Substitutions in a nanobody against enamine/imine deaminase

The target is enamine/imine deaminase: MSITRIEMGPRMSQAVAHGSTVYLAGQVADDPKGKTVTEQTAQILGQIDRLLAAAGTDKTKILMATIYLADIATFAEMNAAWEPWVAAGNTPARATVEAKLVTPDYRVEIAVIAAR

The starting nanobody, numbered sequentially along its chain: QVQLQESGGGLVQAGGSLRLSCAASGTVDSINYMGWYRQAPGKERELVAGIFSNGRTYYADSVKSRFTISRDNAKNTVYLQMNSLKPEDTAVYYCAAITKSNPYSLYWGQGTQVTVSS

Modelled complex:
Amino acid sequence: MSITRIEMGPRMSQAVAHGSTVYLAGQVADDPKGKTVTEQTAQILGQIDRLLAAAGTDKTKILMATIYLADIATFAEMNAAWEPWVAAGNTPARATVEAKLVTPDYRVEIAVIAAR
Amino acid sequence: QVQLQESGGGLVQAGGSLRLSCAASGTVDSINYMGWYRQAPGKERELVAGIFSNGRTYYADSVKSRFTISRDNAKNTVYLQMNSLKPEDTAVYYCAAITKSNPYSLYWGQGTQVTVSS
């Protein structure tokens, strides 16, 4: 099966499609400084929608979402952006855990696997 | 474009009550989420309470059972009833919204000061 790379850089691609499956790089907010967890999550969800569209799919086809929070106490702040966005009737499998992210400005990271 | 206007803030003694209002106006769109956030001096802005278009609500643990969020869809207005106020509730309170047509960012009000004296 062919492999398609989307927004490929020297270290990684933002999305990789293989057959009927699409893998997104972990997304952090493009503009994280001074932003709430809700705002960073909203930015990330827009980035995810754009990458899924570029791969020929959409959020109704998300299989798995892994959410990393810098502070697990912010779970509800993340959900404030997630719940209005998620596809009614087509919610993905989801895991949410605490993790130290690569810089202190990032409060949320989301990795997605989708069908197409 | 949506504008949010908070009202109802002020000075109150500990144990007292306040009711905050947030009215949405401007280019009308389905509002999928409205929430109240607060920011005390030297602290990060934090979520206090939220209400989704399907009626589900969220409350931070620190305000659970004391605060109640509600909405009036006819007026595009959300309310925060704050009872049994404590000095640690002192903050600027901000209304925020996520709309159907702009789901990737938040609209913010300008904030209203709540000060709880001991």

Every structure and outcome described here is a model's prediction, and none comes from an experiment.

1. Do R to N at position 56 and Y to L at position 104 improve the starting nanobody's fit to the target? Prediction: No, modelled binding worsens. In the starting design, R56 in CDR2 forms a salt bridge with target E83, while Y104 in CDR3 lies against target L45, G46 and D49 and hydrogen-bonds to D49. The variant gives up both the charge and the hydroxyl and cannot be placed reliably, so either loss could be responsible. The starting design remains the incumbent, the best so far and the basis for the next round.

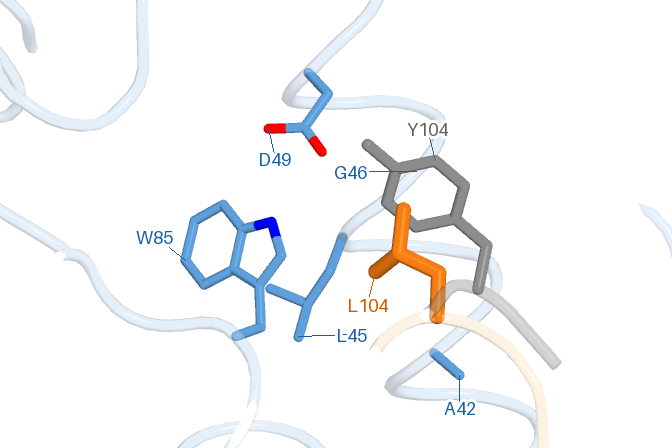
Y to L at position 104, with the old side chain in gray, the new one in orange and target A42, L45, G46, D49 and W85 in blue. Throughout, dashed lines are the polar contacts of just the one model drawn; the description keeps to bonds found in a majority of the models.

2. True or false: relative to the incumbent, Y to N at position 104 would favor binding. Prediction: False; it is expected to disfavor binding strongly. No dependable pose emerges. Asparagine can donate a hydrogen bond, but it is probably too short to reach target D49 while covering L45 and G46 as tyrosine does. Y104 stays.

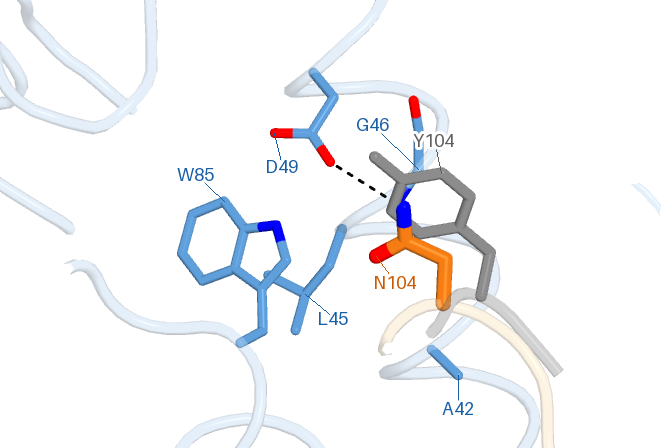
Y to N at position 104, beside target L45, G46 and D49.

3. Suppose F to H at position 52 and L to N at position 106 are introduced. What happens to binding? Prediction: Computed binding decreases sharply. F52 in CDR2 rests on target A80, E83 and P84, and L106 in CDR3 rests on target T38 and E39. Both substitutions put polar groups where hydrophobic side chains meet the target's helices. That may explain why the variant finds no convincing placement, though this round cannot divide the blame. Neither is kept.

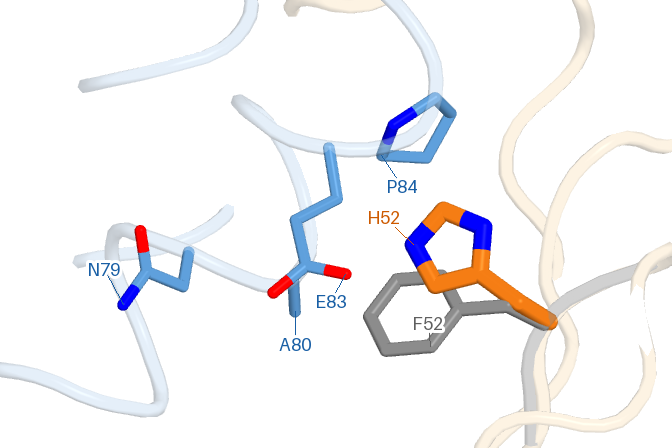
F to H at position 52, overlaid on the earlier pose with target N79, A80, E83 and P84.

4. Is binding gained or reduced with L to N at position 106 alone? Prediction: Greatly reduced in the model. The pose is uncertain even with the binder's F52 intact, so this substitution is damaging by itself. Although target T38 and E39 are polar, leucine probably uses their methyl and methylene groups, a surface poorly suited to an amide. The incumbent stands.

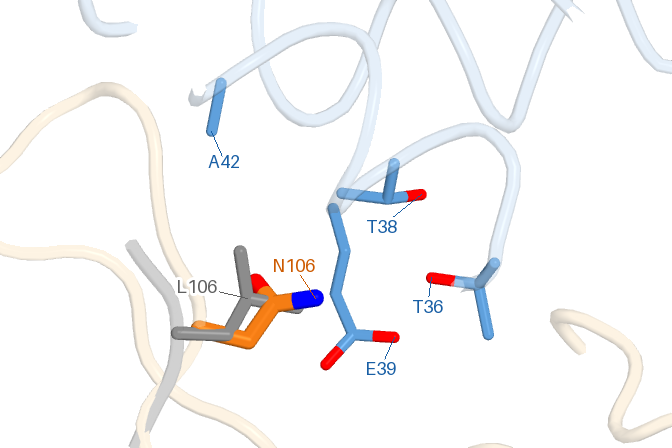
L to N at position 106, overlaid on the earlier pose with target T36, T38, E39 and A42.

5. Does L to F at position 106 improve complementarity at the interface? Prediction: No, modelled binding becomes much worse. Phenylalanine is hydrophobic too, yet no trustworthy arrangement replaces leucine's contacts with target T38 and E39. Together with the asparagine result, this suggests that the site selects for size and shape as well as nonpolar character. L106 is retained.

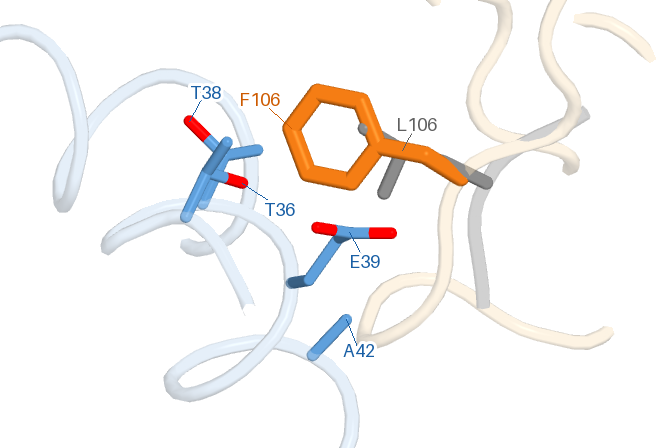
L to F at position 106, overlaid on the earlier pose with target T36, T38, E39 and A42.

6. True or false: I to A at position 98 with Y to F at position 104 would favor binding. Prediction: False; the pair is expected to weaken binding greatly. Alanine trims the CDR3 side chain that touches target A81, and phenylalanine lacks the hydroxyl that bonds to target D49. Either could matter, and the variant has no reliable pose to inspect. Both are discarded.

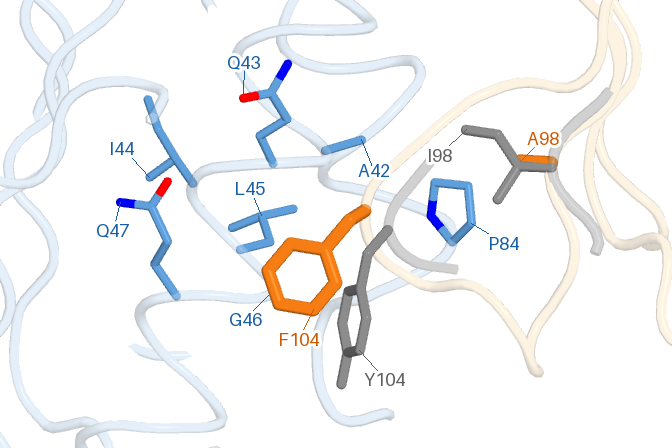
I to A at position 98 and Y to F at position 104, overlaid on the earlier pose near target A42, L45, G46 and P84.

7. What happens to binding if Y to H at position 33 is introduced? Prediction: Computed binding stays about the same. Histidine at this CDR1 position sits against target A80 as tyrosine does, suggesting that a smaller flat ring suffices. Elsewhere, binder E44 loses its salt bridge to target R107 and binder W108 loses contact with target T36, with no evident net cost. Without a gain, the incumbent keeps Y33.

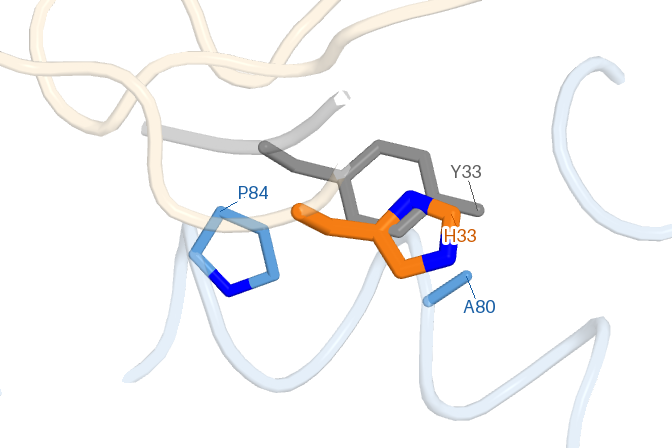
Y to H at position 33, beside target A80 and P84.

8. Is binding gained or reduced with Y to L at position 33 and F to K at position 52? Prediction: Reduced in the model, by a wide margin. Both original rings touch target A80, and F52 also covers target E83 and P84. Lysine might seem a partner for E83, but no credible complex results. Stripping two rings from a largely nonpolar patch is a plausible cause. The pair is dropped.

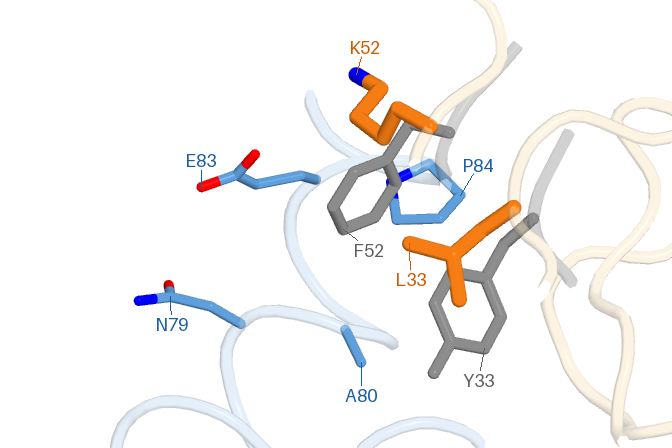
Y to L at position 33 and F to K at position 52, with target N79, A80, E83 and P84.

9. Does Y to W at position 104 improve the fit to the target? Prediction: No, expected binding worsens severely. Tryptophan offers an aromatic surface and a hydrogen-bond donor, but the variant's placement is unresolved. Its larger ring system and differently positioned donor probably cannot reproduce tyrosine's fit against target L45, G46 and D49. The incumbent is unchanged.

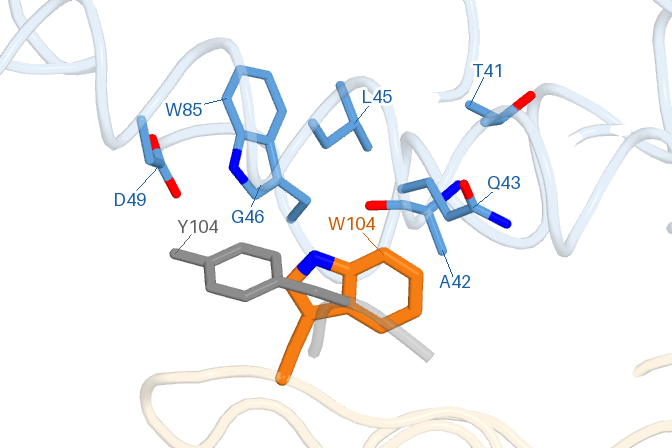
Y to W at position 104, overlaid on the earlier pose near target A42, L45, G46, D49 and W85.

10. True or false: relative to the incumbent, Y to H at position 104 would favor binding. Prediction: False; modelled binding is far weaker. The exchange tolerated at position 33 leaves no dependable pose here. Histidine's shorter reach may prevent it from lying over target G46 and bonding to D49 at once. Tyrosine stays.

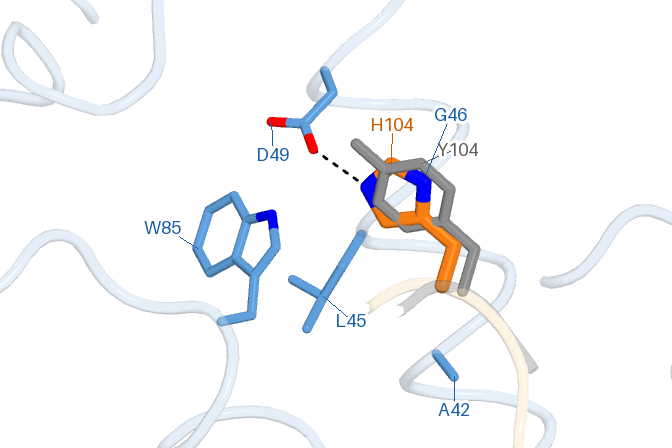
Y to H at position 104, beside target L45, G46 and D49.

11. Suppose D to S at position 29 is introduced. What happens to binding? Prediction: Computed binding increases. Neither residue at this CDR1 position makes a lasting contact with the target. Elsewhere, binder L47 gains a backbone hydrogen bond with target E77, while binder E44 and W108 lose their respective contacts with target R107 and T36. These shifts do not clearly explain the gain, though removing a negative charge may help against an acidic surface. The S29 variant becomes the incumbent.

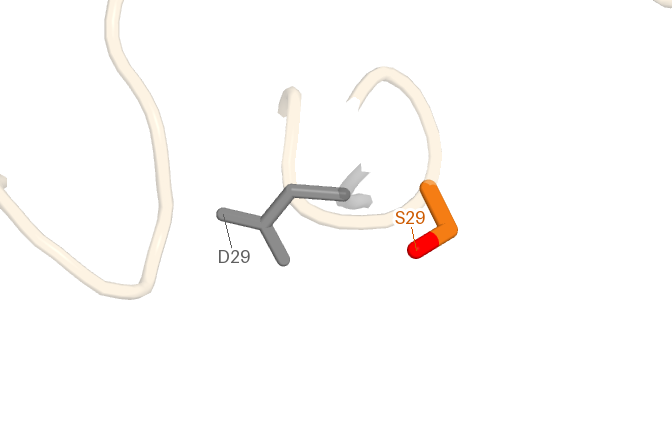
D to S at position 29, with the earlier binder overlaid on the variant's pose and no target residue near enough to draw.

12. Is binding gained or reduced with I to M at position 98 and Y to F at position 104? Prediction: Heavily reduced in the model. In the new incumbent, I98 touches target P84 as well as A81. Methionine replaces its branched shape with a flexible chain, and phenylalanine again removes the hydroxyl that bonds to target D49. The pose is uncertain and the two effects cannot be separated. Neither substitution is carried forward.

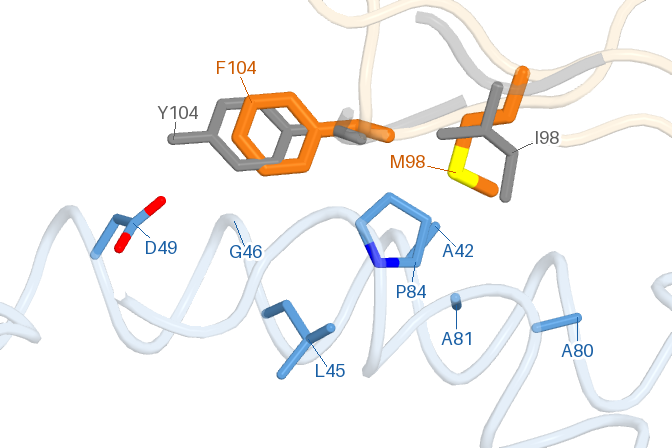
I to M at position 98 and Y to F at position 104, near target L45, G46, D49, A81 and P84.

13. Does I to L at position 98 improve complementarity with the target? Prediction: No, modelled binding is much worse. Leucine keeps the contact with target A81 but loses P84. The binder also loses the hydrogen bonds from L47 to target E77 and from Y58 to target E83, along with the packing of Y104 against target D49. Simply moving a side-chain branch appears to unsettle the wider interface. I98 stays.

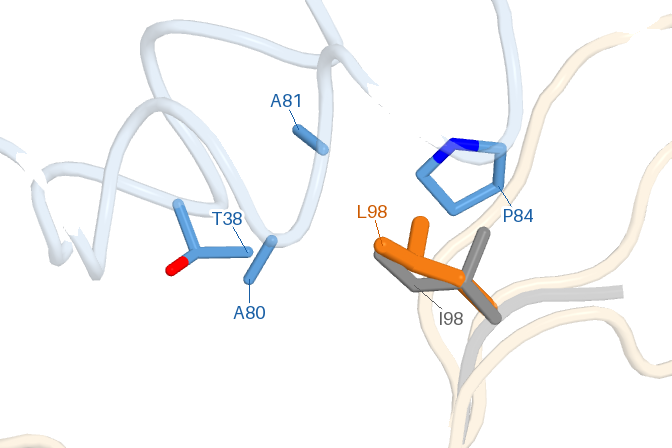
I to L at position 98, with target T38, A80, A81 and P84.

14. True or false: I to V at position 98 with Y to R at position 104 would favor binding. Prediction: False; a large loss of binding is expected. Valine keeps isoleucine's branching but has less bulk to offer target A81 and P84. Arginine could in principle pair with target D49, but lacks the ring that covers L45 and G46. No reliable pose shows which matters more, and the incumbent holds.

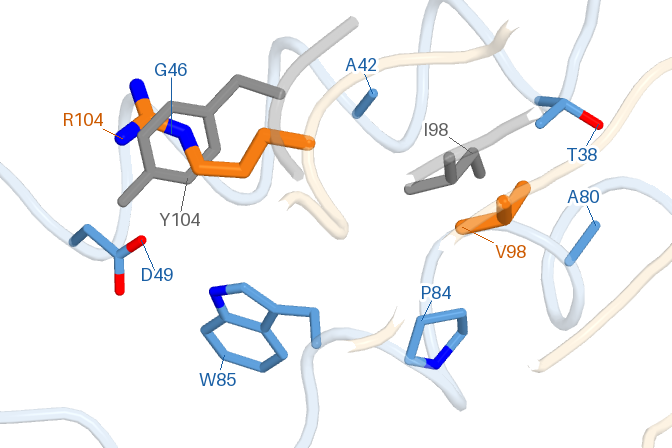
I to V at position 98 and Y to R at position 104, near target T38, G46, D49 and P84.

15. What happens to binding if Y to L at position 33 is introduced alone? Prediction: Computed binding decreases. Leucine touches target P84 as well as A80, and binder E44 regains its salt bridge to target R107. However, binder F52 loses target A80 and binder I98 loses target A81. Since histidine is tolerated, a flat ring here may support the neighboring packing better than a branched chain. Leucine is not adopted.

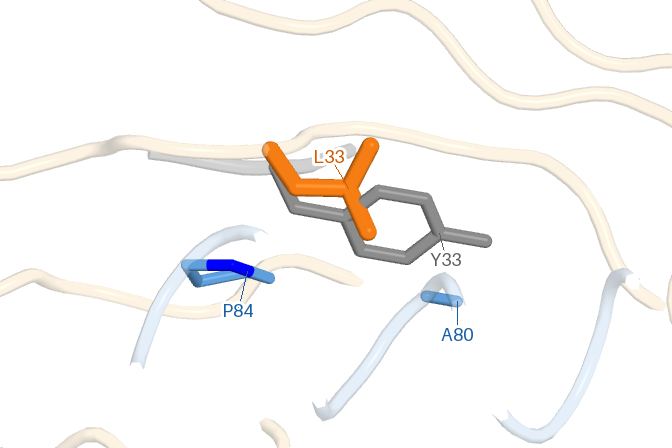
Y to L at position 33, beside target A80 and P84.

16. Is binding gained or reduced with I to Y at position 98? Prediction: Sharply reduced in the model. The variant cannot be positioned with confidence. A tyrosine ring is probably too bulky for the space that isoleucine fills against target A81 and P84. The incumbent keeps I98.

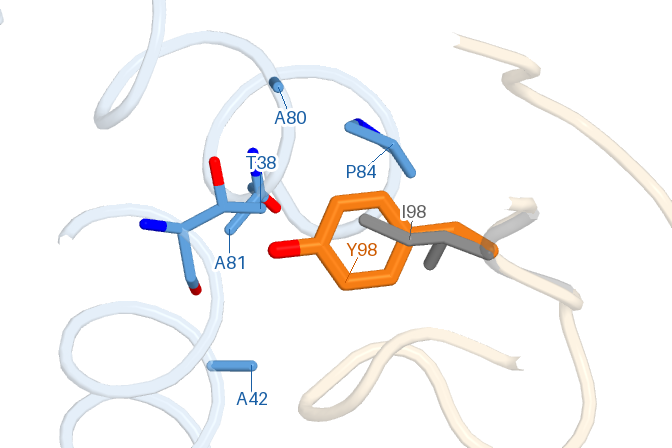
I to Y at position 98, overlaid on the earlier pose with target T38, A42, A80, A81 and P84.

17. Do N to K at position 32 and Y to F at position 33 improve the interface? Prediction: Yes, modelled binding improves. These CDR1 positions keep their partners, K32 against target P84 and F33 against target A80. Binder E44 recovers its salt bridge to target R107, while binder L47 loses its backbone hydrogen bond with target E77 and binder Y58 loses contact with target N79. A less polar ring may suit A80, and lysine may complement the acidic surroundings, but neither effect is isolated. Both substitutions enter the incumbent.

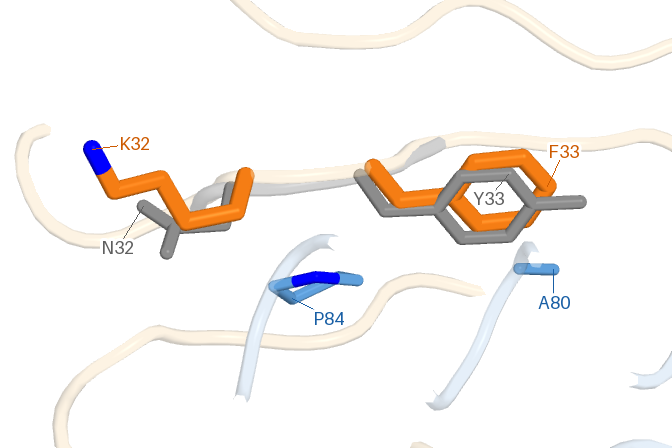
N to K at position 32 and Y to F at position 33, with target A80 and P84.

18. True or false: Y to I at position 58 with K to S at position 100 would favor binding. Prediction: True; binding is expected to strengthen. In CDR2, I58 keeps tyrosine's contact with target A76 and adds A80, plausibly a better match for two neighboring methyl groups on the helix. Position 100 in CDR3 has no persistent target contact before or after, and binder E44 loses its salt bridge to target R107. The added packing may explain the gain, but S100 could also contribute. Both are carried forward.

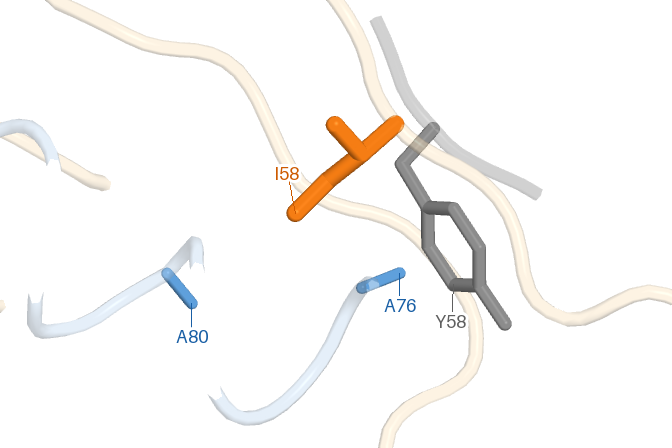
Y to I at position 58, beside target A76 and A80.

19. Suppose P to V at position 103 and L to T at position 106 are introduced. What happens to binding? Prediction: Computed binding falls steeply. P103 only grazes target A42 but may hold CDR3 in shape, while threonine is shorter and more polar than the leucine lying against target T38 and E39. The lack of a convincing pose echoes the other substitutions at position 106, although losing proline may contribute. Neither is kept.

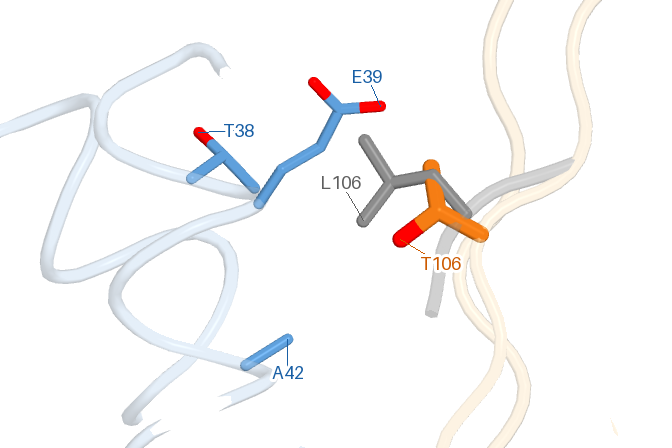
L to T at position 106, with target T38, E39 and A42.

The best design overall is the incumbent from round 18, which carries S29, K32, F33, I58 and S100 and is predicted to bind far better than the starting nanobody: QVQLQESGGGLVQAGGSLRLSCAASGTVSSIKFMGWYRQAPGKERELVAGIFSNGRTIYADSVKSRFTISRDNAKNTVYLQMNSLKPEDTAVYYCAAITSSNPYSLYWGQGTQVTVSS

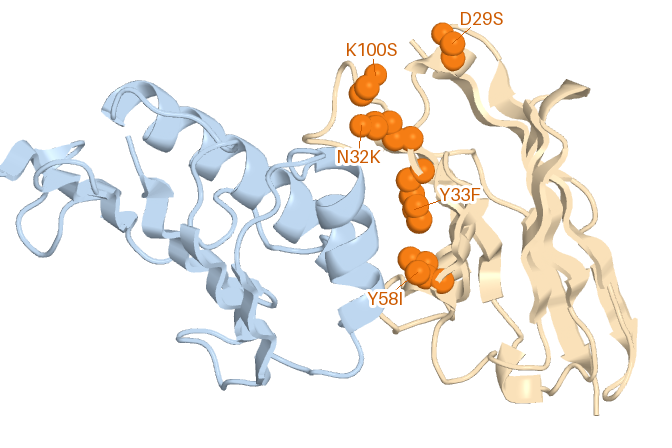
The whole final complex, with the target in pale blue, the binder in pale orange and the side chains that differ from the start as orange spheres.

Against this target, the predictions favor preserving three CDR3 side chains: isoleucine at 98 against target A81 and P84, tyrosine at 104 across target L45 and G46 with a hydrogen bond to D49, and leucine at 106 against target T38 and E39. Around target A76, A80 and P84, they favor nonpolar cover from a flat ring at 33, phenylalanine at 52 and isoleucine at 58, with arginine at 56 pairing with target E83. The evidence for positions 52, 56 and 58, like that for K32 and S100, comes only from paired substitutions. Serine is favored over aspartate at 29, despite making no steady contact.

The framework completes the modelled interface: binder Y37, L47 and W108 hydrogen-bond to target T38, E77 and E39 respectively, and binder R45 rests on target T36. The salt bridge from binder E44 to target R107 appears dispensable. The predictions argue against leucine at 33 and against changing the size, shape or polarity of positions 98, 104 and 106, where even an exchange as mild as I to L at position 98 is costly.